The target is a HEPN AbiU2-like domain-containing protein from Hyphomicrobiales.

Target sequence: MKPLPLNRRLDRIAQHISRARIFLDLWFYFEEQDSRRELIATMRHYNEFFRFTPHAYFATYVIYIAGVFDKNRGTISLYSLFREVKAAGCLNAGDTAAVKALLAQAKPIADKVTILRHNAFAHRSAHTSYDDVFKMAAVKPDELRDLTNLALNVANRLLMARGLPEHVVTSLPREAAEAMMQKLA

Starting minibinder: MDKDFKELFEFVFEQYISLVKEKNSGGIDDETFKDLIQPLKQILIFLAYDFDEDIEEVLEKLEKVMEEN

Folding the sequences together gives this model.
């Protein structure tokens, strides 16, 4: 297996964070109380599809974001990439401190994501509620949004340190889901 | 890690097959099927790309499911 160059791995992890954010936004769209009130009749009409699709979005999010914060030394993670960009001499003391501060803020939430990851596939048959999963992990849904924003901020600072363009999260997939639900109504 | 992506791919692929069967049995019409299948296809393509799988092989699998079910 050939390791990808540092710049390619930075771009790839930022892409994974952006994809994680997309799937989190989709999951929120279908599962948040405000959205569900408007969507519930349509979701029930196509119940065989919609009883599983939000779980697919949630599981996809958890797998992507857990990988971003994976502490295993053999993996591409924000921790390993931060060490590499720092070792390359691309970060001054101020930038190093800023990234450390962001990672410190992320750490309590990232640690809880490992618990979510262990339960991401427990929903194959829809036997476990989200309330149970979030309670077991001691994490709130809004903390996942915070974690994802922190992850993107770190990734973009590392990209900028390498002279690479920042990644911006797209709303197009959520907009497509909204358009689809209007058509199915 | 590779195991997690594979398990997720299989989970979404099972839903893809189920939806194709629903369409072929007449449980949903063509327009509804096209709308519902697209998000599943998108997830499978993203996973194949990020998992370093051959995207064309995945597309061929999806097409084959359509033909065989």
């Amino acid at each position: 297996m050939k390791p990808l160059p540092l710049n390619r791995r930075l771009d790839r992890i930022a892409q994974h964070i952006s994809r994680a954010r997309i799937f989190l936004d989709l999951w929120f769209y279908f599962e948040e109380q405000d959205s569900r009130r408007e969507l519930i009749a349509t979701m029930r009409h196509y119940n065989e599809f919609f009883r599983f699709t939000p779980h697919a979005y949630f599981a996809t999010y958890v797998i992507y974001i857990a990988g971003v914060f994976d502490k295993n030394r053999g993996t591409i993670s924000l921790y390993s990439l931060f060490r590499e960009v720092k070792a390359a001499g691309c970060l001054n003391a101020g930038d190093t401190a800023a990234v450390k501060a962001l990672l410190a803020q992320a750490k309590p939430i990232a640690d809880k994501v490992t618990i979510l990851r262990h339960n991401a596939f427990a929903h194959r048959s829809a036997h476990t509620s989200y309330d149970d999963v979030f309670k077991m992990a001691a994490v709130k849904p809004d903390e996942l949004r915070d974690l994802t924003n922190l992850a993107l901020n770190v990734a973009n600072r590392l990209l900028m340190a390498r002279g690479l363009p920042e990644h911006v999260v797209t709303s197009l997939p959520r907009e497509a889901a909204e358009a689809m639900m209007q058509k199915l109504a | 890690m590779d195991k997690d992506f594979k398990e997720l791919f299989e989970f979404v692929f099972e839903q893809y097959i189920s939806l194709v069967k629903e369409k072929n049995s007449g449980g949903i019409d063509d327009e509804t099927f096209k709308d519902l299948i697209q998000p599943l296809k998108q997830i499978l393509i993203f996973l194949a790309y990020d998992f370093d799988e051959d995207i064309e092989e995945v597309l061929e699998k999806l097409e084959k499911v359509m033909e065989e079910n």

All structures and binding effects here are predictions from evaluating modelled interfaces, not measurements.

What does L8->A + F11->L do to the binder's first helix? It is predicted to weaken binding. Originally, L8 rests against the target's A59, T60, I63 and F121, and F11 against its H55, A56 and R124. Shrinking both may leave this surface underfilled, but the candidate has no reliable pose to confirm that. The starting design remains the template, the best design so far.

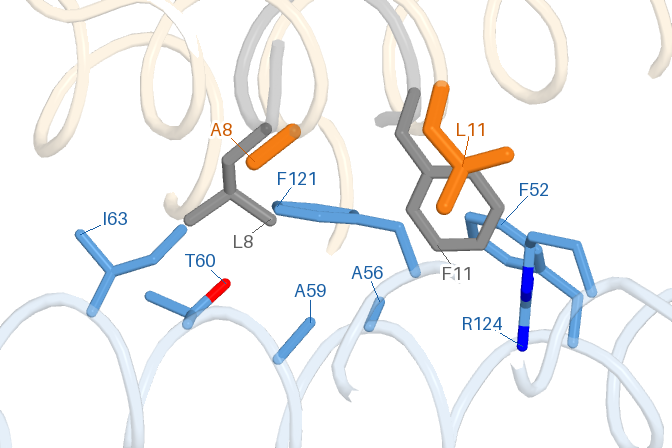
L8->A + F11->L near target F52, A56, I63 and F121, with old side chains gray, new ones orange and target residues blue. Only one of the repeated predictions is pictured each time, with dashes for its possible hydrogen bonds; a bond that most other predictions lack is treated as absent in the text.

How does F11->I fare alone? Computed binding goes up, and this becomes the template. Isoleucine leaves the target's H55 and A56 for F52 and F121, while keeping R124. The binder's V12 also reaches target F52, and its P39 meets target F49, suggesting that the compact, branched side chain lets both helices settle against these rings.

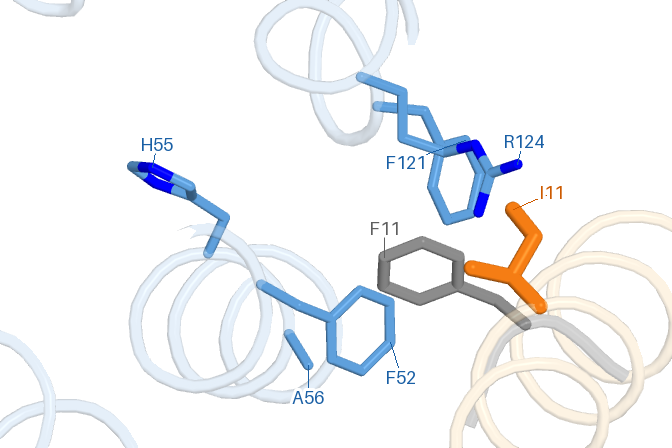
F11->I with target F52, H55, A56, F121 and R124.

What about L8->V + E14->D? The pair brings a predicted loss and is set aside. Valine keeps the target's A59, I63 and F121 but misses T60, and the newly gained contacts of binder V12 and P39 disappear. Neither acid at position 14 touches the target steadily, so the shorter side chain at 8 is the likelier cause, although both mutations could also make the helix less stable.

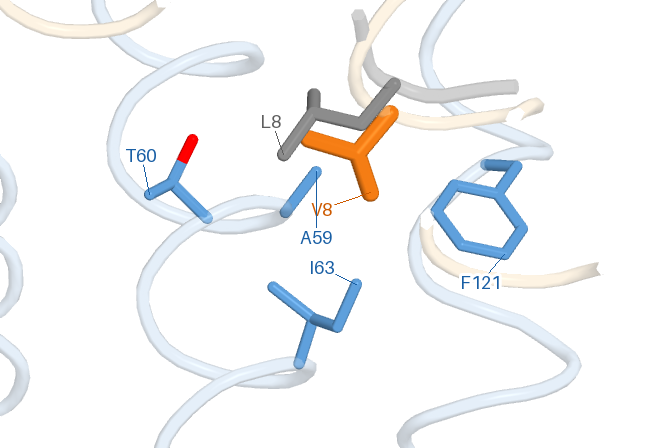
L8->V with target A59, T60, I63 and F121.

What happens with E7->R + D35->L + Q42->F, spanning both helices? Together they are predicted to boost binding, and all three carry forward. R7 lies against target F121, as the glutamate did. L35 trades a salt bridge to target K183 and contact with M180 for packing against K183 and L184. Where glutamine had no steady partner, F42 meets the target's I22, F23 and P173. Covering more nonpolar surface plausibly helps, though this candidate cannot apportion the credit.

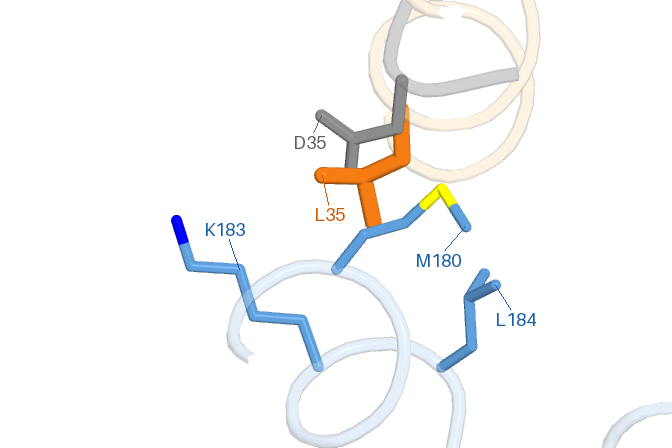
D35->L with target M180, K183 and L184.

Where does E14->K + T32->E + D50->I lead? Computed binding falls sharply, no trustworthy pose emerges, and the template stays. Binder E14 has no steady contact to lose, but T32 sits against target Y46. D50, at the end of the second helix, hydrogen-bonds to the target's H16 and Y64 and forms a salt bridge with R19. Isoleucine can do neither, making it a natural suspect among the three.

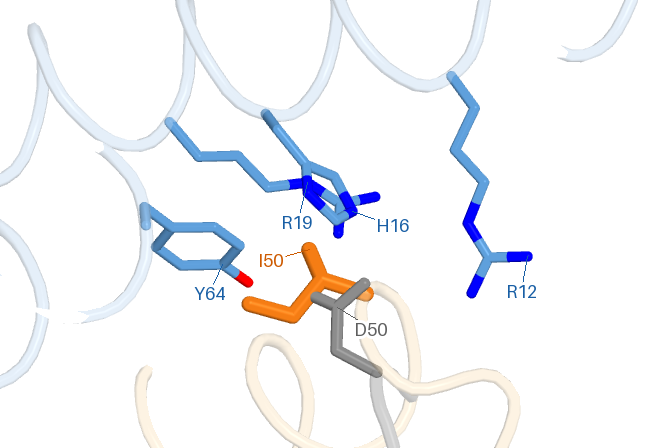
D50->I, laid onto the earlier design's pose, with target R12, H16, R19 and Y64.

How does the second helix respond to L47->Y? It takes a large predicted loss, so leucine stays. L47 only grazes target T60, whereas tyrosine hydrogen-bonds to it. However, binder M1 loses target G67 and binder P39 loses target M180. The bulky ring may shift the binder, costing more than a hydrogen bond repays.

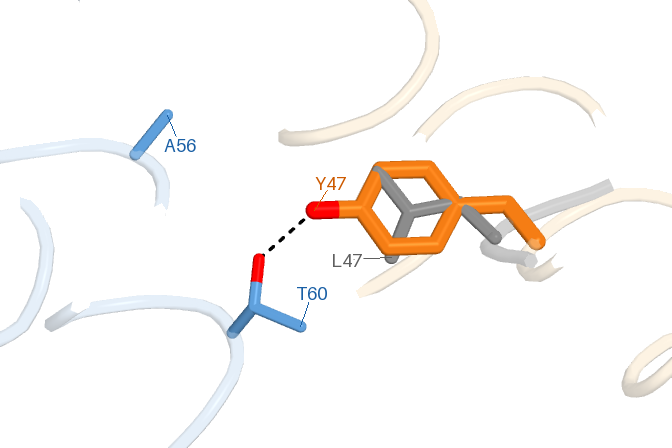
L47->Y with target A56 and T60.

What is the effect of F46->Y + Y49->L on the same helix? Predicted binding is essentially unchanged, and neither mutation is kept. Tyrosine at 46 reproduces phenylalanine's contacts with the target's R19 and F23, along with the backbone hydrogen bond to Y64, so its hydroxyl appears to add little. Either residue at 49 merely brushes target R19.

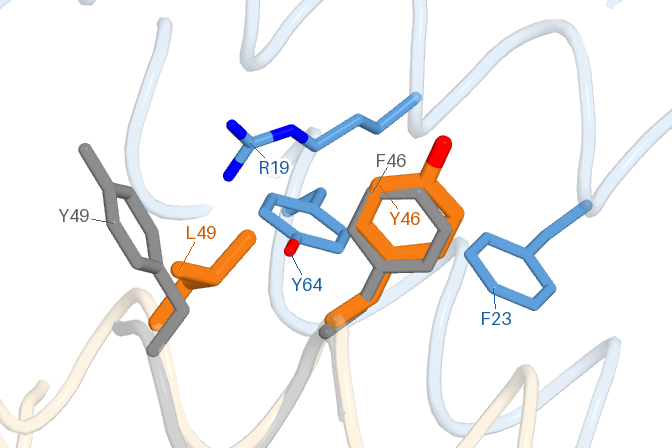
F46->Y + Y49->L with target R19, F23 and Y64.

What comes of M1->A + I11->V? The combination is predicted to diminish binding and is dropped. At the binder's tip, alanine gives up methionine's contact with target G67 and only skims I63 and R117. V11 retains the target's F52 but loses F121 and R124. Both side chains may simply be too short, though their effects cannot be separated.

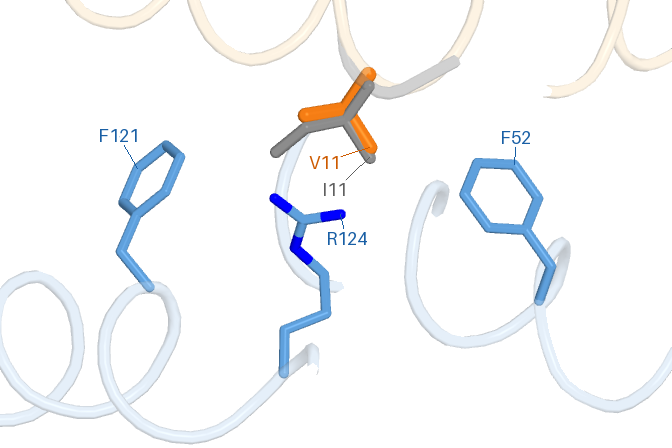
I11->V with target F52, F121 and R124.

And Q15->Y + L35->F, one in each helix? Computed binding drops steeply, leaving the template as it is. Y15 keeps target F52, adds A56 and hydrogen-bonds to R124. F35 keeps target K183 but swaps L184 for M180. Meanwhile, binder L36 loses target L184, and binder P39 moves from the target's F49 and M180 to Y57. The rings seem to reposition the second helix, so new contacts come at the expense of established ones.

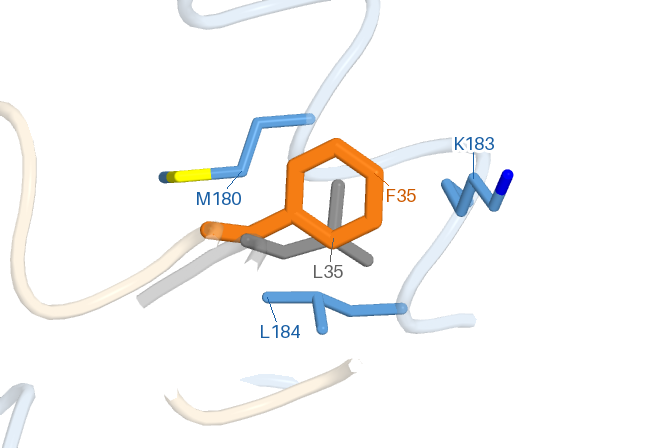
L35->F with target M180, K183 and L184.

How do L35->G + F42->M affect the design? They are predicted to weaken binding greatly and are discarded. Glycine surrenders the target's K183 and L184, scarcely reaching M180, and it also tends to destabilize helices. M42 holds target F23 but lets go of I22 and P173. The predicted loss is consistent with thinner hydrophobic coverage at both sites.

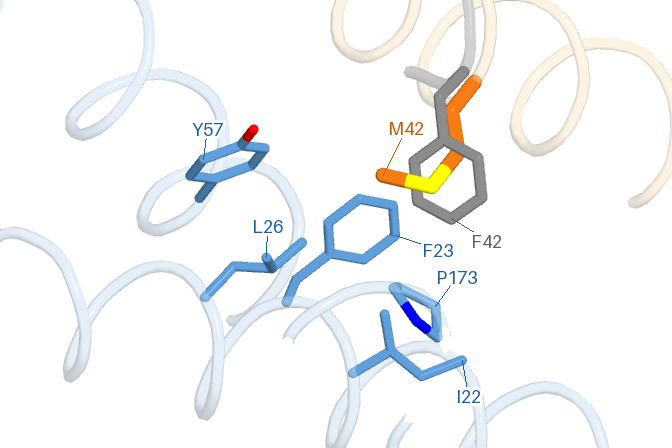
F42->M with target I22, F23, L26, Y57 and P173.

What if I11->F restores the starting residue? The result is a large predicted loss, so isoleucine remains. The ring contacts the target's F52, A56 and R124 but misses F121, and binder V12 and L40 both lose target F52. This agrees with the earlier swap in the opposite direction: phenylalanine probably keeps its neighbours from settling in.

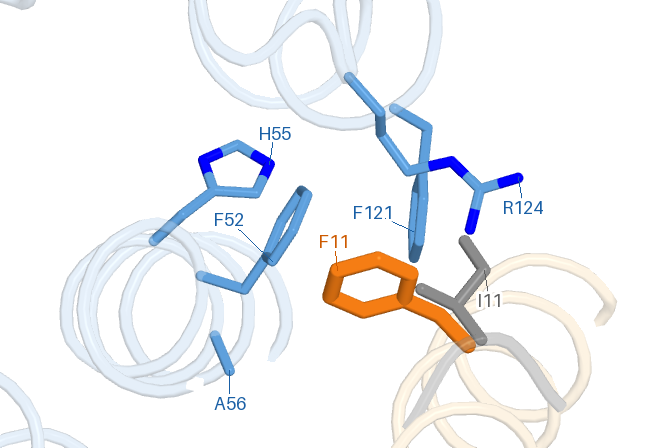
I11->F with target F52, H55, A56, F121 and R124.

And the reversal F42->Q? Computed binding goes down, and F42 is retained. Glutamine loses the target's I22 and F23 and keeps only a glancing touch on P173. Because this mutation comes alone, it shows that phenylalanine contributes to predicted binding in this template, probably because a broad nonpolar ring suits the patch better than a polar amide.

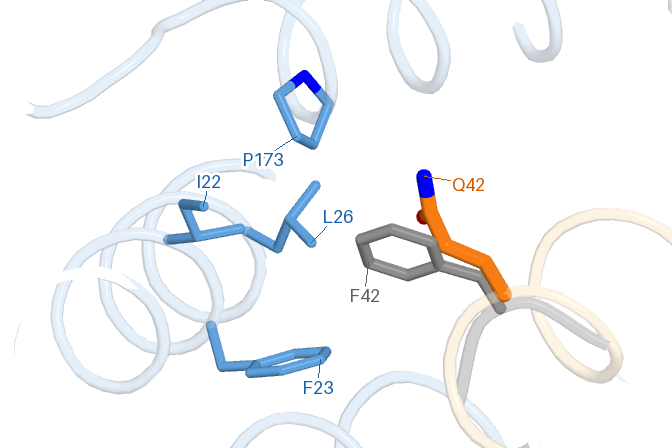
F42->Q with target I22, F23, L26 and P173.

What does L8->M + S18->K do in the first helix? It delivers a predicted gain and becomes the template. Methionine keeps the target's A59, I63 and F121 while exchanging T60 for A56. K18 comes just within reach of target E48, where serine had no steady contact. A long, flexible side chain may fit position 8 better, and lysine may add a weak charge attraction, but neither is tested alone.

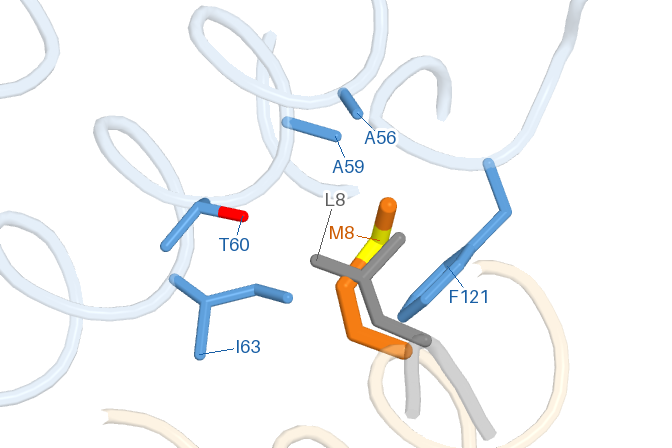
L8->M with target A56, A59, T60, I63 and F121.

How about L47->R? It is predicted to diminish binding substantially and is not adopted. Leucine lightly touches the target's T60 and Y64, and arginine only Y64. Binder M1, F5 and M8 also lose target G67, Y64 and A56, respectively. As with tyrosine, a larger, more polar residue here seems to disturb packing elsewhere, despite leucine's modest direct role.

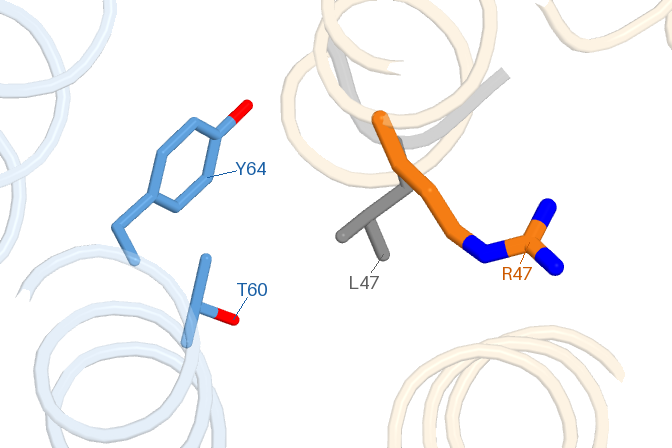
L47->R with target T60 and Y64.

What follows from I43->L + F46->T in the second helix? Computed binding rises, and both join the template. L43 preserves the target's F23 and Y57 and adds T60. T46 still meets target R19 and F23, and packs against Y64 in place of the earlier backbone hydrogen bond. Leucine's different branching and threonine's smaller size may allow a closer fit, though their individual shares are unknown.

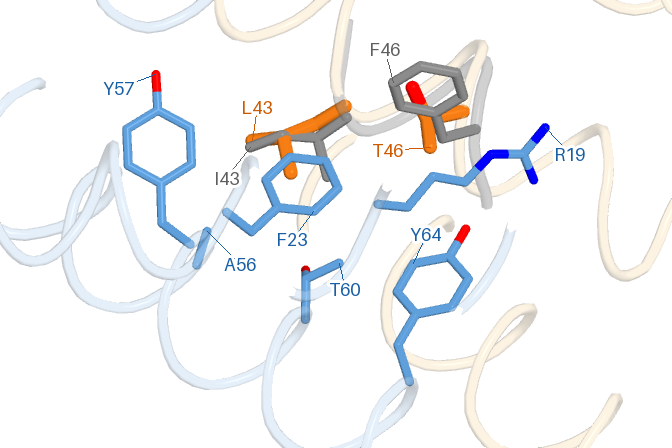
I43->L + F46->T with target R19, F23, Y57, T60 and Y64.

What does E22->K + L36->M change? Computed binding holds about level, so the template stands. K22 makes faint contact with target E48, where glutamate had no steady partner. M36 keeps leucine's contacts with the target's F49 and L184 and adds Y46, yet these additions bring no clear predicted benefit.

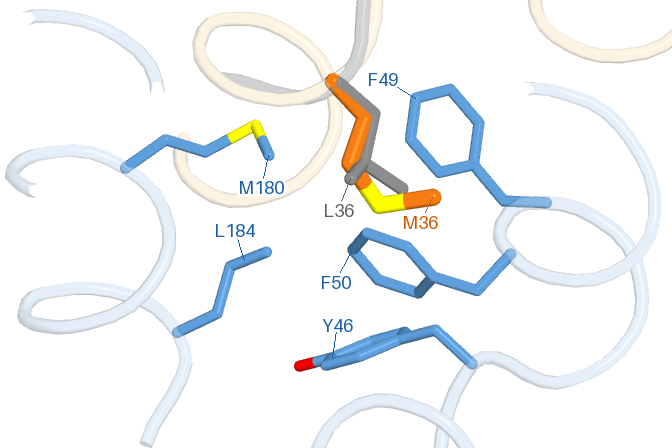
L36->M with target Y46, F49, F50, M180 and L184.

The best design carries E7->R + L8->M + F11->I + S18->K + D35->L + Q42->F + I43->L + F46->T. It is predicted to bind far more strongly than the start, with a confidently modelled interface.

Final sequence: MDKDFKRMFEIVFEQYIKLVKEKNSGGIDDETFKLLIQPLKFLLITLAYDFDEDIEEVLEKLEKVMEEN

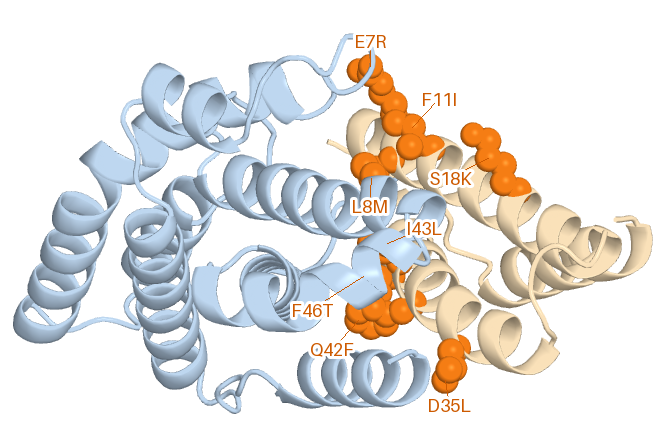
The final complex, with the target pale blue, the binder pale orange and side chains that differ from the start as orange spheres.

The predictions favor two helices presenting well-sized hydrophobic side chains. On the binder's first helix, that means a long residue such as methionine at 8, against the target's A56, A59, I63 and F121, and isoleucine at 11, between target F52 and F121. On the second, they favor phenylalanine at 42 for the target's I22, F23 and P173. The best design also has leucine at 35 beside target K183 and L184, and leucine at 43 with threonine at 46 around target F23, though these arrived in combinations. Position 36 appears to accept leucine or methionine against target F49.

Polar contacts complete the modelled interface: binder D4 pairs with target R117, and binder D50 with the target's H16, R19 and Y64, so both acids look worth preserving. The predictions disfavor phenylalanine at 11, glutamine at 42, and tyrosine or arginine at 47. With less certainty, since other mutations came along, they also discourage small residues at 8 and 11, glycine or phenylalanine at 35, and tyrosine at 15.